# Reading a Helical Binder Against a Loop Phenylalanine

The most distinctive residue of this site is the target's Phe81, an aromatic ring on a loop beside the strands. It belongs to a DUF3558 domain-containing protein from Prauserella. The binder is an 87-residue helical minibinder that meets the target with its first and fourth helices. Both the structures and the verdicts on binding are computed from predicted interfaces, not measured.

Target sequence: MRTHLVKSSVTSTCAAALMLLVAGCGASEGGAETASTSKRLPNGDACSLLPKKEANRILETNNTETTPADYQCDFSSQTGFDSFNVIRGQDMSKMETGESVNISGVEGGRLEATDSGCGVSVKLDSDDPKQQFAVVSIVNPGGDLQKDACAVADEAAKSIINNLPE

Starting design, the first reference: NDEDIDQLLKMFLDAFKHFFKDNEKEFEHFIKELKEAIKNGASLEEIKKIIEEFEEKIEDQGNFDPPLLKLLADVLYLKLEKVLKKQ

The predicted pose of the binder on its target:
């Protein structure tokens, strides 16, 4: 079982003192050390996963438009050229590149990444296909946006995770 | 607003080029067909039919999982609808 953080060797005096403190102080209380796997998508449409204020920040606009459509929500700039879609409960494995992305401490999967488009998938529970989401961005690489397509997708995914209830 | 449509469809070609790498000719033809239809004043209903015909063609070749292909088609339709309605 490789859950112990002291896999790499430490000095015997530091390791012994830390292990005793953890066992005496923290281990008996139980902990927040499991919190990263407890987040769940609430019931609701995909547009509710991301506040408009956060979408405005990500798309660098003050007037993000949202369009709900079944399992997804389109968040678009006023011109419509910079956008991302938040997608609930869909299996994205056929778009995965195999690259991992850190999304606020949760492992995400890189979806297709080009100059104009990028995506990320996040599985919150490997045993529940409804407990996953993805963000797919489509942006104008020659436009005014000061970030690329992957930054748009990843910032949206991070904001979604950060806004989920503990 | 032909320049905006040309740019949007060029972005779609780039955004999904790796996803459609095994159907590159079919995808390029589909985008070209959309472009010509939009330039000729196609309705949103006609555009949706062109998208559905592309989905069916790709499904018949057995290259894609049907739910994922529909998801990408929905993304494309939503973005086209938004841009065209602003005209």
């Amino acid at each position: 079982m490789r859950t112990h953080l002291v896999k790499s060797s430490v000095t015997s005096t530091c390791a012994a003192a830390l292990m005793l403190l953890v066992a005496g102080c923290g281990a008996s209380e139980g902990g927040a050390e499991t919190a990263s796997t407890s987040k769940r998508l609430p019931n609701g449409d995909a547009c509710s996963l991301l506040p408009k204020k956060e979408a405005n920040r990500i798309l660098e606009t003050n007037n993000t438009e949202t369009t709900p459509a079944d399992y997804q929500c389109d968040f678009s700039s006023q011109t419509g050229f910079d956008s991302f879609n938040v997608i609930r409960g869909q299996d994205m494995s056929k778009m995965e590149t195999g690259e991992s992305v850190n999304i606020s401490g949760v492992e995400g999967g890189r979806l297709e990444a080009t100059d104009s488009g990028c995506g990320v998938s996040v599985k919150l529970d490997s045993d529940d296909p409804k407990q996953q989401f993805a963000v797919v961005s489509i942006v104008n690489p020659g436009g005014d946006l000061q970030k690329d397509a992957c930054a748009v997708a990843d910032e949206a995914a991070k904001s979604i995770i950060n806004n989920l209830p503990e | 607003n032909d320049e905006d449509i040309d740019q949007l469809l060029k972005m779609f070609l780039d955004a999904f080029k790796h996803f459609f790498k095994d159907n590159e000719k079919e995808f390029e033809h589909f985008i070209k067909e959309l472009k010509e239809a939009i330039k000729n004043g196609a309705s949103l209903e006609e555009i949706k039919k062109i998208i559905e015909e592309f989905e069916e063609k790709i499904e018949d070749q057995g290259n894609f999982d049907p739910p994922l292909l529909k998801l990408l088609a929905d993304v494309l339709y939503l973005k086209l609808e938004k841009v065209l309605k602003k005209q």

In this design, helix 1 lays Asp4, Gln7, Leu8 and Met11 against the target's Phe81, while Asp14 bonds to the loop at Thr114, Asp115 and Ser116. Helix 4 sets Leu68, Leu71 and Leu72 near the target's Met92 and Met95, and its lysines 79, 82 and 86 reach polar and acidic groups. Each step below changes the current reference, and a changed design becomes the reference only if it is predicted to bind better.

## Step 1: M11L

Met11 on helix 1 touches the target's Phe81, Ser116, Ile138, Val139 and Asn140. The change to Leu keeps the side chain nonpolar but makes it shorter and branched.

M11L comes out behind in the prediction, so the starting design remains the reference. Leu11 keeps only Phe81 and Asn140, and nearby Asp14 loses hydrogen bonds to Thr114 and to the backbone of Asp115. A likely reason is that Leu lacks the reach of Met's long, flexible chain.

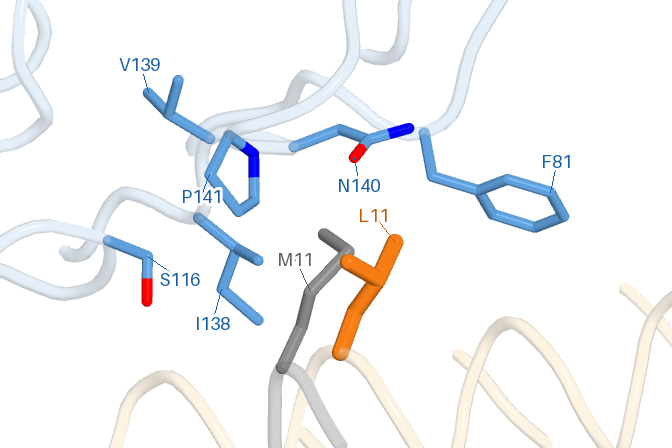
Close-up of M11L, with the old side chain in gray, the new one in orange and target residues, among them Phe81, Ile138 and Asn140, in blue. These views use one predicted model apiece and draw its polar contacts as dashes; some don't hold up in repeat predictions, and the text doesn't count them.

## Step 2: D74E/K82F

Both changes are on helix 4. The binder's Asp74 hydrogen-bonds to the target's Tyr71. Lys82 forms a salt bridge with the target's Asp74, hydrogen-bonds to Thr67 and rests on Ser76.

Predicted affinity falls sharply, and the reference stays. Glu74 now bonds to the target's Gln72 but sits close to Asp70, which carries the same charge. Phe82 touches Glu65, Ser76 and Gln78 without any salt bridge. Losing a positive charge among acidic residues probably hurts, though the pair cannot be separated.

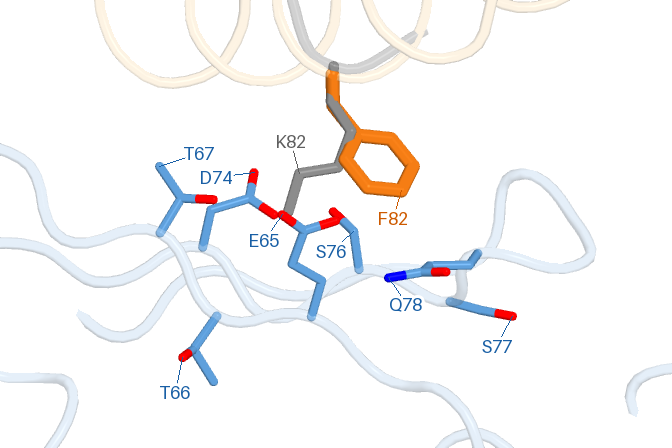
Close-up of K82F beside the target's Glu65, Thr67, Asp74 and Ser76.

## Step 3: F19Y/K70L

Phe19, late in helix 1, packs against the target's Met95, and its backbone hydrogen-bonds to Glu112. Lys70 on helix 4 only grazes Tyr71. One change adds a hydroxyl to the ring; the other swaps a charged chain for a nonpolar one.

The double change underperforms in silico, leaving the reference as it was. Tyr19 touches Glu112 but no longer Met95, Leu70 has no lasting contact, and the whole binder shifts on the target. The added polarity may suit the Met95 surface poorly, but the shift and the second change leave this uncertain.

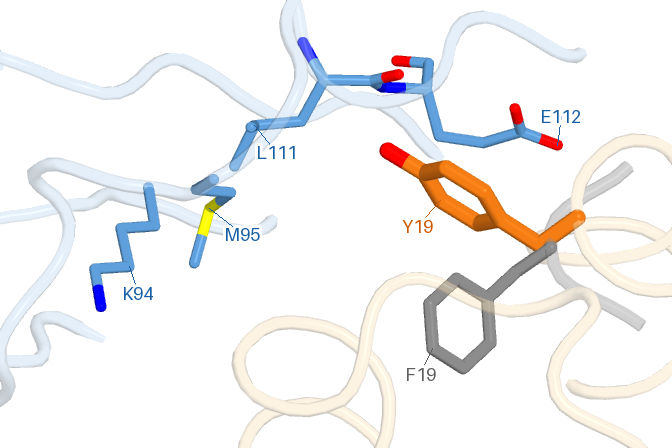
Close-up of F19Y with the target's Lys94, Met95, Leu111 and Glu112.

## Step 4: K79Y

Lys79 on helix 4 hydrogen-bonds to Ser83 and to the backbone of Gly80, and also packs against Ile138, all on the target. Tyr is bulkier, aromatic and uncharged.

This change is predicted to weaken binding by a large margin, so it is not kept. Tyr79 still meets Ile138, but both hydrogen bonds are gone. The likely lesson is that nonpolar contact alone does not replace lysine's polar reach here.

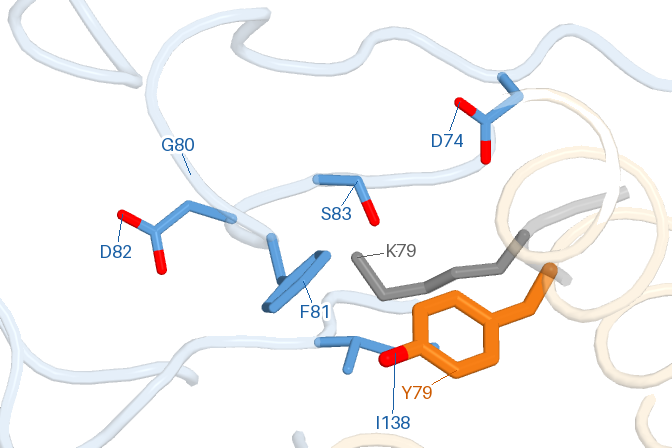
Close-up of K79Y near the target's Gly80, Ser83 and Ile138.

## Step 5: A15H

Ala15 on helix 1 rests against the target's Ser116. His brings a much larger, polar ring to the same place.

A15H falls far behind the reference in the prediction and is dropped. Yet His15 gains contacts, touching Glu112, Thr114, Ser116 and Gly117 and bonding to Thr114. Meanwhile Asp14 loses its bonds to Thr114 and to the Asp115 backbone. The larger side chain probably disturbs a closely fitted stretch of helix.

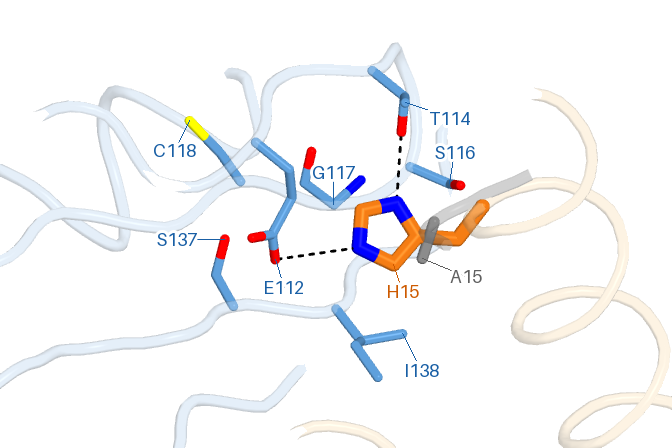
Close-up of A15H with the target's Glu112, Thr114, Ser116 and Gly117.

## Step 6: D14T/K79N

Asp14 hydrogen-bonds to the target's Thr114 and Ser116 and to the backbone of Asp115 and Ser116. Lys79 has the Ser83, Gly80 and Ile138 contacts described in step 4. Both replacements are shorter and uncharged.

The pair underperforms badly in silico, and the reference is unchanged. Thr14 and Asn79 each make only slight contact with the target. Both remain polar, so lost length and charge are the probable problem, with the blame impossible to divide.

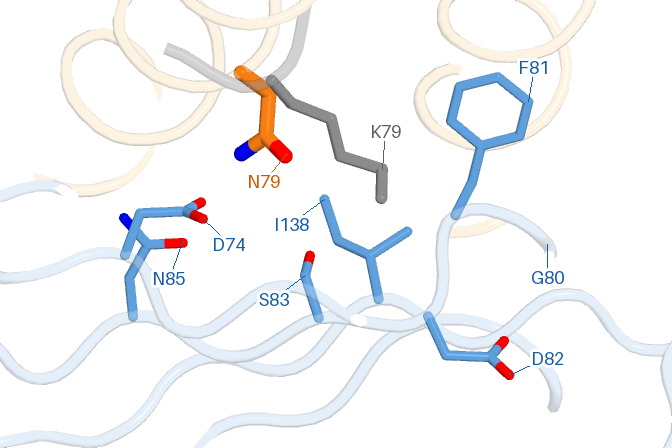
Close-up of K79N near the target's Asp74, Gly80, Ser83 and Ile138.

## Step 7: A15S

Here Ala15, which lies on the target's Ser116, becomes Ser, a side chain of similar size with a hydroxyl.

Predicted affinity falls, though less drastically than with His at this position, and Ala15 is retained. Ser15 does bond to Ser116, but Asp14's backbone bond to Thr114 and Gln7's bond to Asn140 disappear. Since both Ser and His lose ground, the spot seems to favor a side chain that is small and also nonpolar.

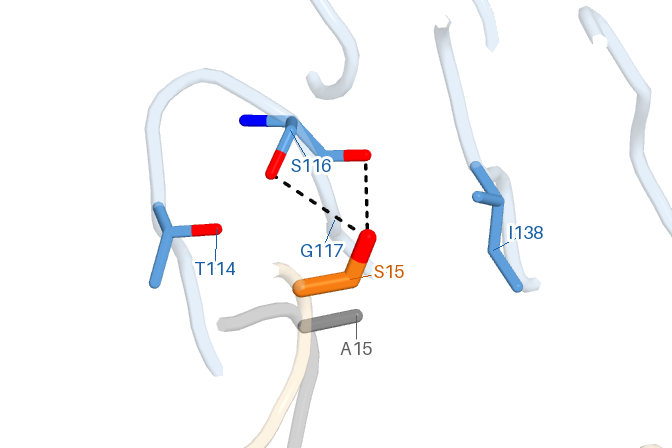
Close-up of A15S with the target's Thr114, Ser116, Gly117 and Ile138.

## Step 8: F16Q/K79I

Phe16 on helix 1 packs against the target's Ile138, which Lys79 also touches while bonding to Ser83 and the Gly80 backbone. The changes give a polar Gln and a nonpolar Ile.

The result is a steep predicted loss, and the reference holds. The model does not place either new side chain reliably, so contacts cannot be read. In terms of chemistry, Gln gives up an aromatic surface, and Ile cannot form lysine's hydrogen bonds.

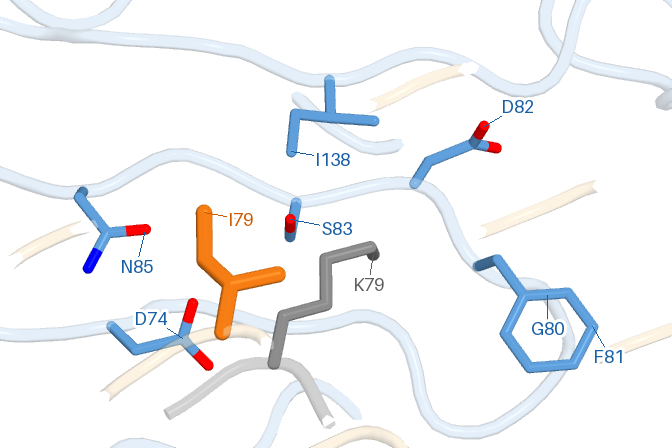
Close-up of K79I near the target's Gly80, Phe81, Ser83 and Ile138.

## Step 9: H18Y/V75N

His18 on helix 1 packs against the target's Glu112 and bonds to it through its backbone. Val75 on helix 4 packs against Asn85.

The double change is predicted to weaken binding strongly, so neither part is carried forward. Tyr18 touches Glu112 and Thr114 but loses the backbone bond, while Asn75 trades packing for a hydrogen bond to Asn85. The larger ring may fit less well beside Glu112, but V75N could share the cost.

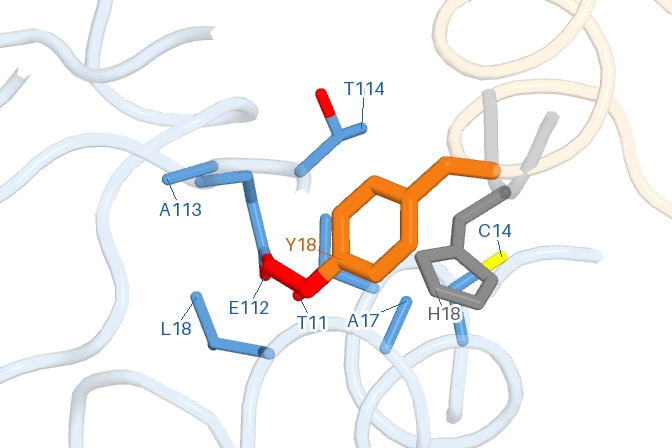
Close-up of H18Y, the old binder laid onto the new pose, with the target's Glu112, Ala113 and Thr114.

## Step 10: H18A

His18 is changed again, this time alone and to a much smaller side chain. Its contact in the reference is with the target's Glu112.

H18A comes out far behind in the prediction, and His18 stays. Ala18 touches Thr114 instead of Glu112, and Asp14 loses its bonds to Thr114 and the Asp115 backbone. Ala is probably too small to fill the place of His beside Glu112.

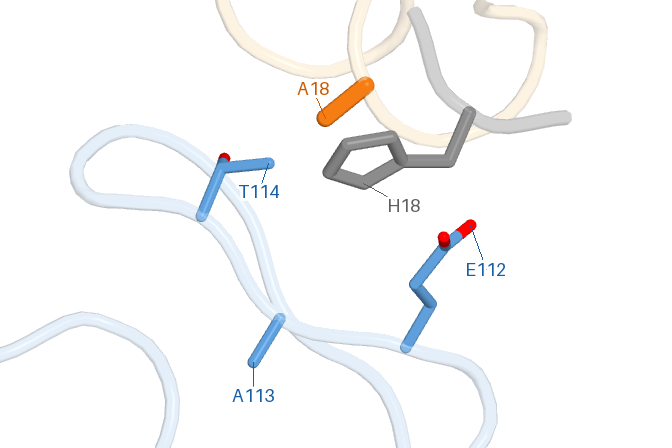
Close-up of H18A with the target's Glu112, Ala113 and Thr114.

## Step 11: L9F

Leu9 on helix 1 has no lasting contact with the target. Phe is larger and aromatic, but still nonpolar.

L9F outperforms the reference in silico and is carried forward, so the reference now holds Phe9. The new ring makes no lasting target contact either. The contacts do not explain the gain; an effect within the binder itself is possible.

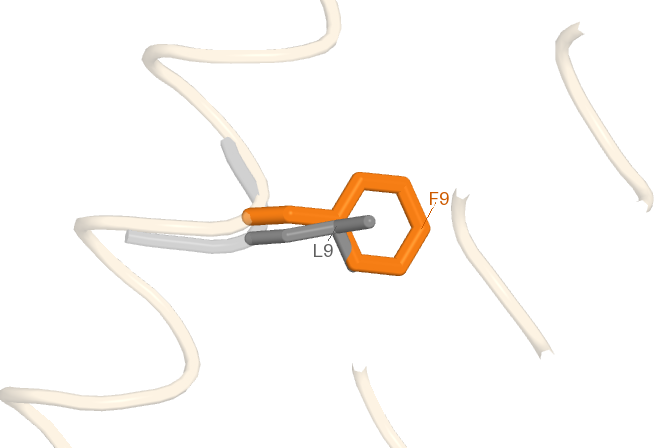
Close-up of L9F, where no target residue is close enough to be drawn.

## Step 12: F16M/K86I

Phe16 packs against the target's Ile138. On helix 4, Lys86 forms a salt bridge with Glu65 and hydrogen-bonds to the backbone of Ser77 and Gln78.

Together the changes come out behind, and the reference with Phe9 stands. Neither Met16 nor Ile86 keeps lasting contact with the target. Ile cannot pair with an acidic residue, which probably contributes, but the loss of Phe16 may matter too.

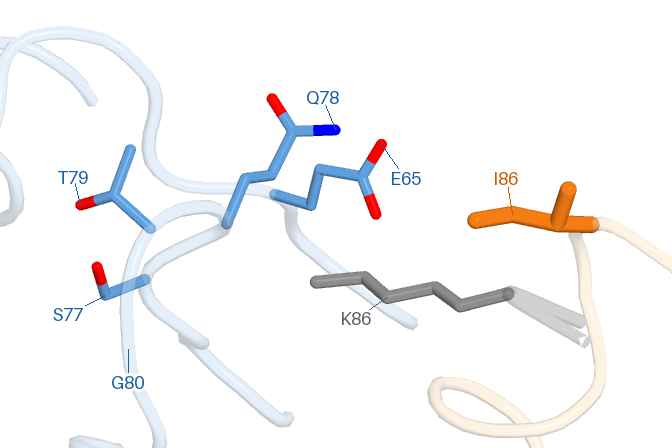
Close-up of K86I near the target's Glu65, Ser77 and Gln78.

## Step 13: M11N

Met11 meets the target's Phe81, Ser116, Val139 and Asn140. Asn is shorter and polar.

Predicted affinity falls, so Met11 remains. Asn11 only brushes its surroundings, and Phe12 and Phe19 also lose contacts. With Leu11 also behind, the position seems to reward a side chain that is both long and nonpolar.

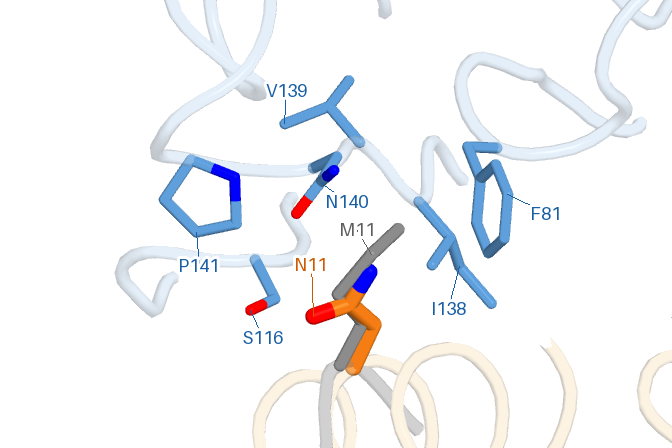
Close-up of M11N with the target's Phe81, Ser116, Ile138 and Asn140.

## Step 14: L8I

Leu8 on helix 1 packs against the target's Phe81. Ile has the same size and polarity but branches nearer the backbone.

The change is predicted to weaken binding and is set aside. Ile8 still touches Phe81, while Phe12 and Ala15 lose contact with Ile138. The difference in shape is the likeliest cause, since little else differs.

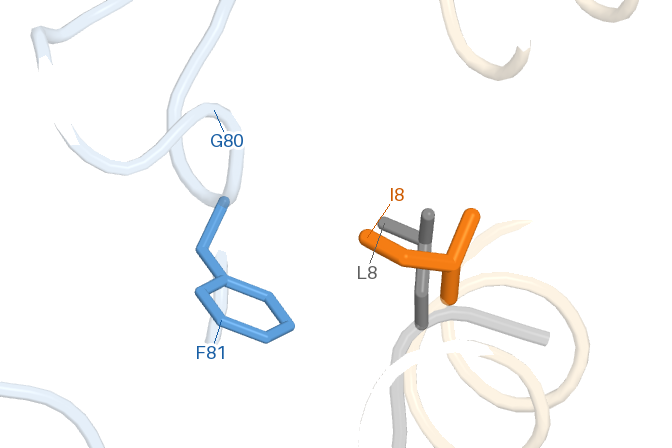
Close-up of L8I beside the target's Gly80 and Phe81.

## Step 15: P67I/K70D

Pro67, at the start of helix 4, has no lasting target contact, and Lys70 only skims the target's Tyr71. The changes bring in a nonpolar Ile and a negatively charged Asp.

The pair comes out ahead in the prediction, and both changes join Phe9 in the new reference. Ile67 lightly touches Gln90, and Asp70 still barely meets Tyr71. Elsewhere, Lys79 gains hydrogen bonds to the backbone of Phe81 and Ile138. These new bonds may help, but how the changes produce them is unclear, and neither can be credited alone.

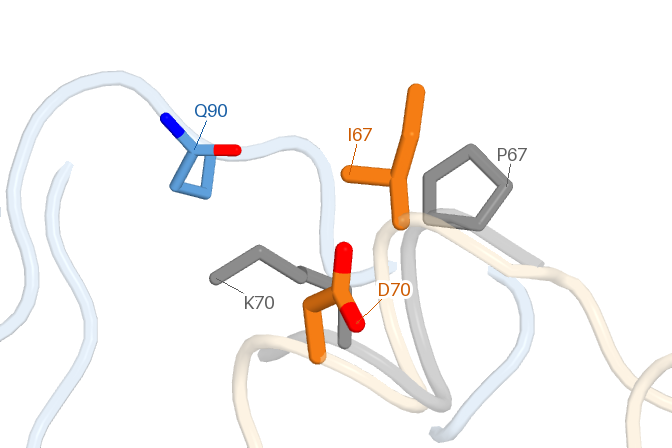
Close-up of P67I and K70D with the target's Gln90.

## Step 16: Q7L

Gln7 on helix 1 packs against the target's Phe81 and hydrogen-bonds to Asn140. Leu is nonpolar and cannot make that bond.

Predicted binding is essentially unchanged, so the reference keeps Gln7. Leu7 packs against both Phe81 and Asn140. Added nonpolar contact may roughly offset the lost hydrogen bond.

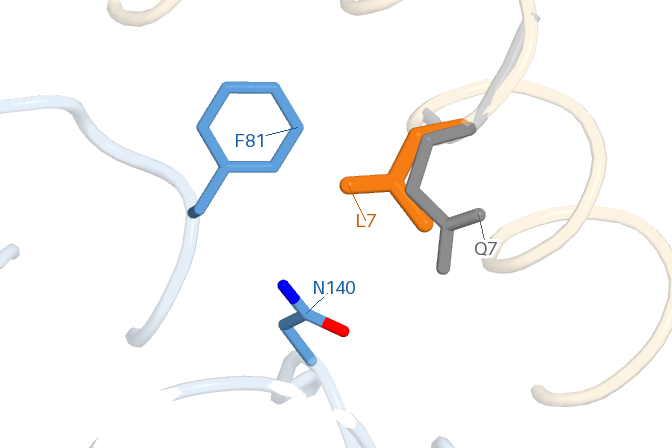
Close-up of Q7L, the old binder laid onto the new pose, with the target's Phe81 and Asn140.

## Step 17: L8V/L71V

Leu8 packs against the target's Phe81. Leu71 on helix 4 touches Tyr71, Ile87, Gln90 and Met92. Both changes shorten a nonpolar side chain.

The double change is predicted to weaken binding severely, and the reference stands. Val8 and Val71 keep the same listed partners, but Met11 loses Val139 and Phe19 loses Met95 and Leu111. Smaller side chains probably fill these surfaces less well, though the two effects cannot be separated.

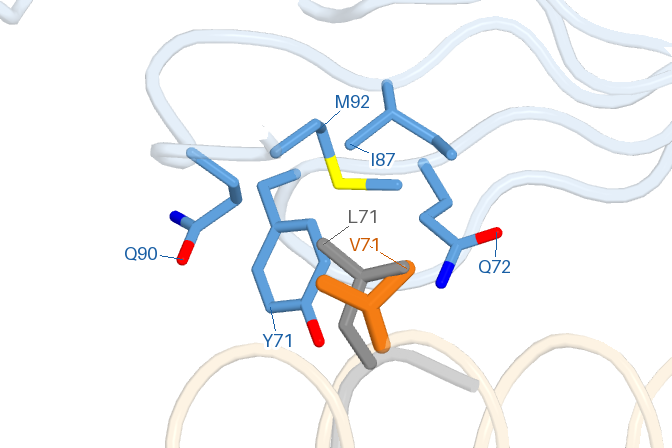
Close-up of L71V with the target's Tyr71, Ile87, Gln90 and Met92.

## The best design and what the target wants

The overall best is the reference from step 15, which carries L9F, P67I and K70D and is predicted to bind better than the starting design.

Final design: NDEDIDQLFKMFLDAFKHFFKDNEKEFEHFIKELKEAIKNGASLEEIKKIIEEFEEKIEDQGNFDPILLDLLADVLYLKLEKVLKKQ

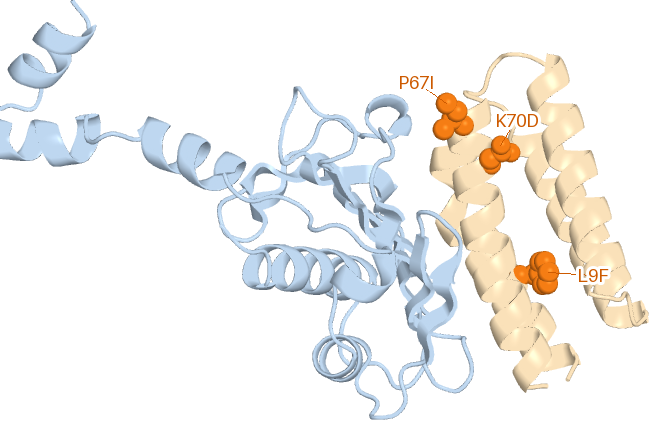
The whole final complex, target in pale blue and binder in pale orange, with the side chains that differ from the start as orange spheres.

On helix 1, the predictions favor Leu at 8 and a long, nonpolar Met at 11 against the target's Phe81, with position 7 tolerating Gln or Leu. They favor a small, nonpolar Ala at 15 by Ser116, and His at 18 beside Glu112, where Ala is a clear loss. Asp14 and aromatic Phe at 16 and 19 look worth keeping, but their changes were tested only in pairs.

On helix 4, the firmest preference is Lys at 79, where Tyr alone costs a great deal and Asn and Ile also appear in poor pairs. Lys82 and Lys86 suit the acidic Glu65 and Asp74 of the target, and Leu71 suits its mostly nonpolar patch, again with the doubt that paired changes bring.

What to avoid, on these predictions, is trading the lysines for uncharged side chains, enlarging position 15, or trimming the nonpolar residues that face Phe81. Nor is a longer list of contacts a safe guide: His15 gains several and still falls far behind, while Phe9 gains none and comes out ahead.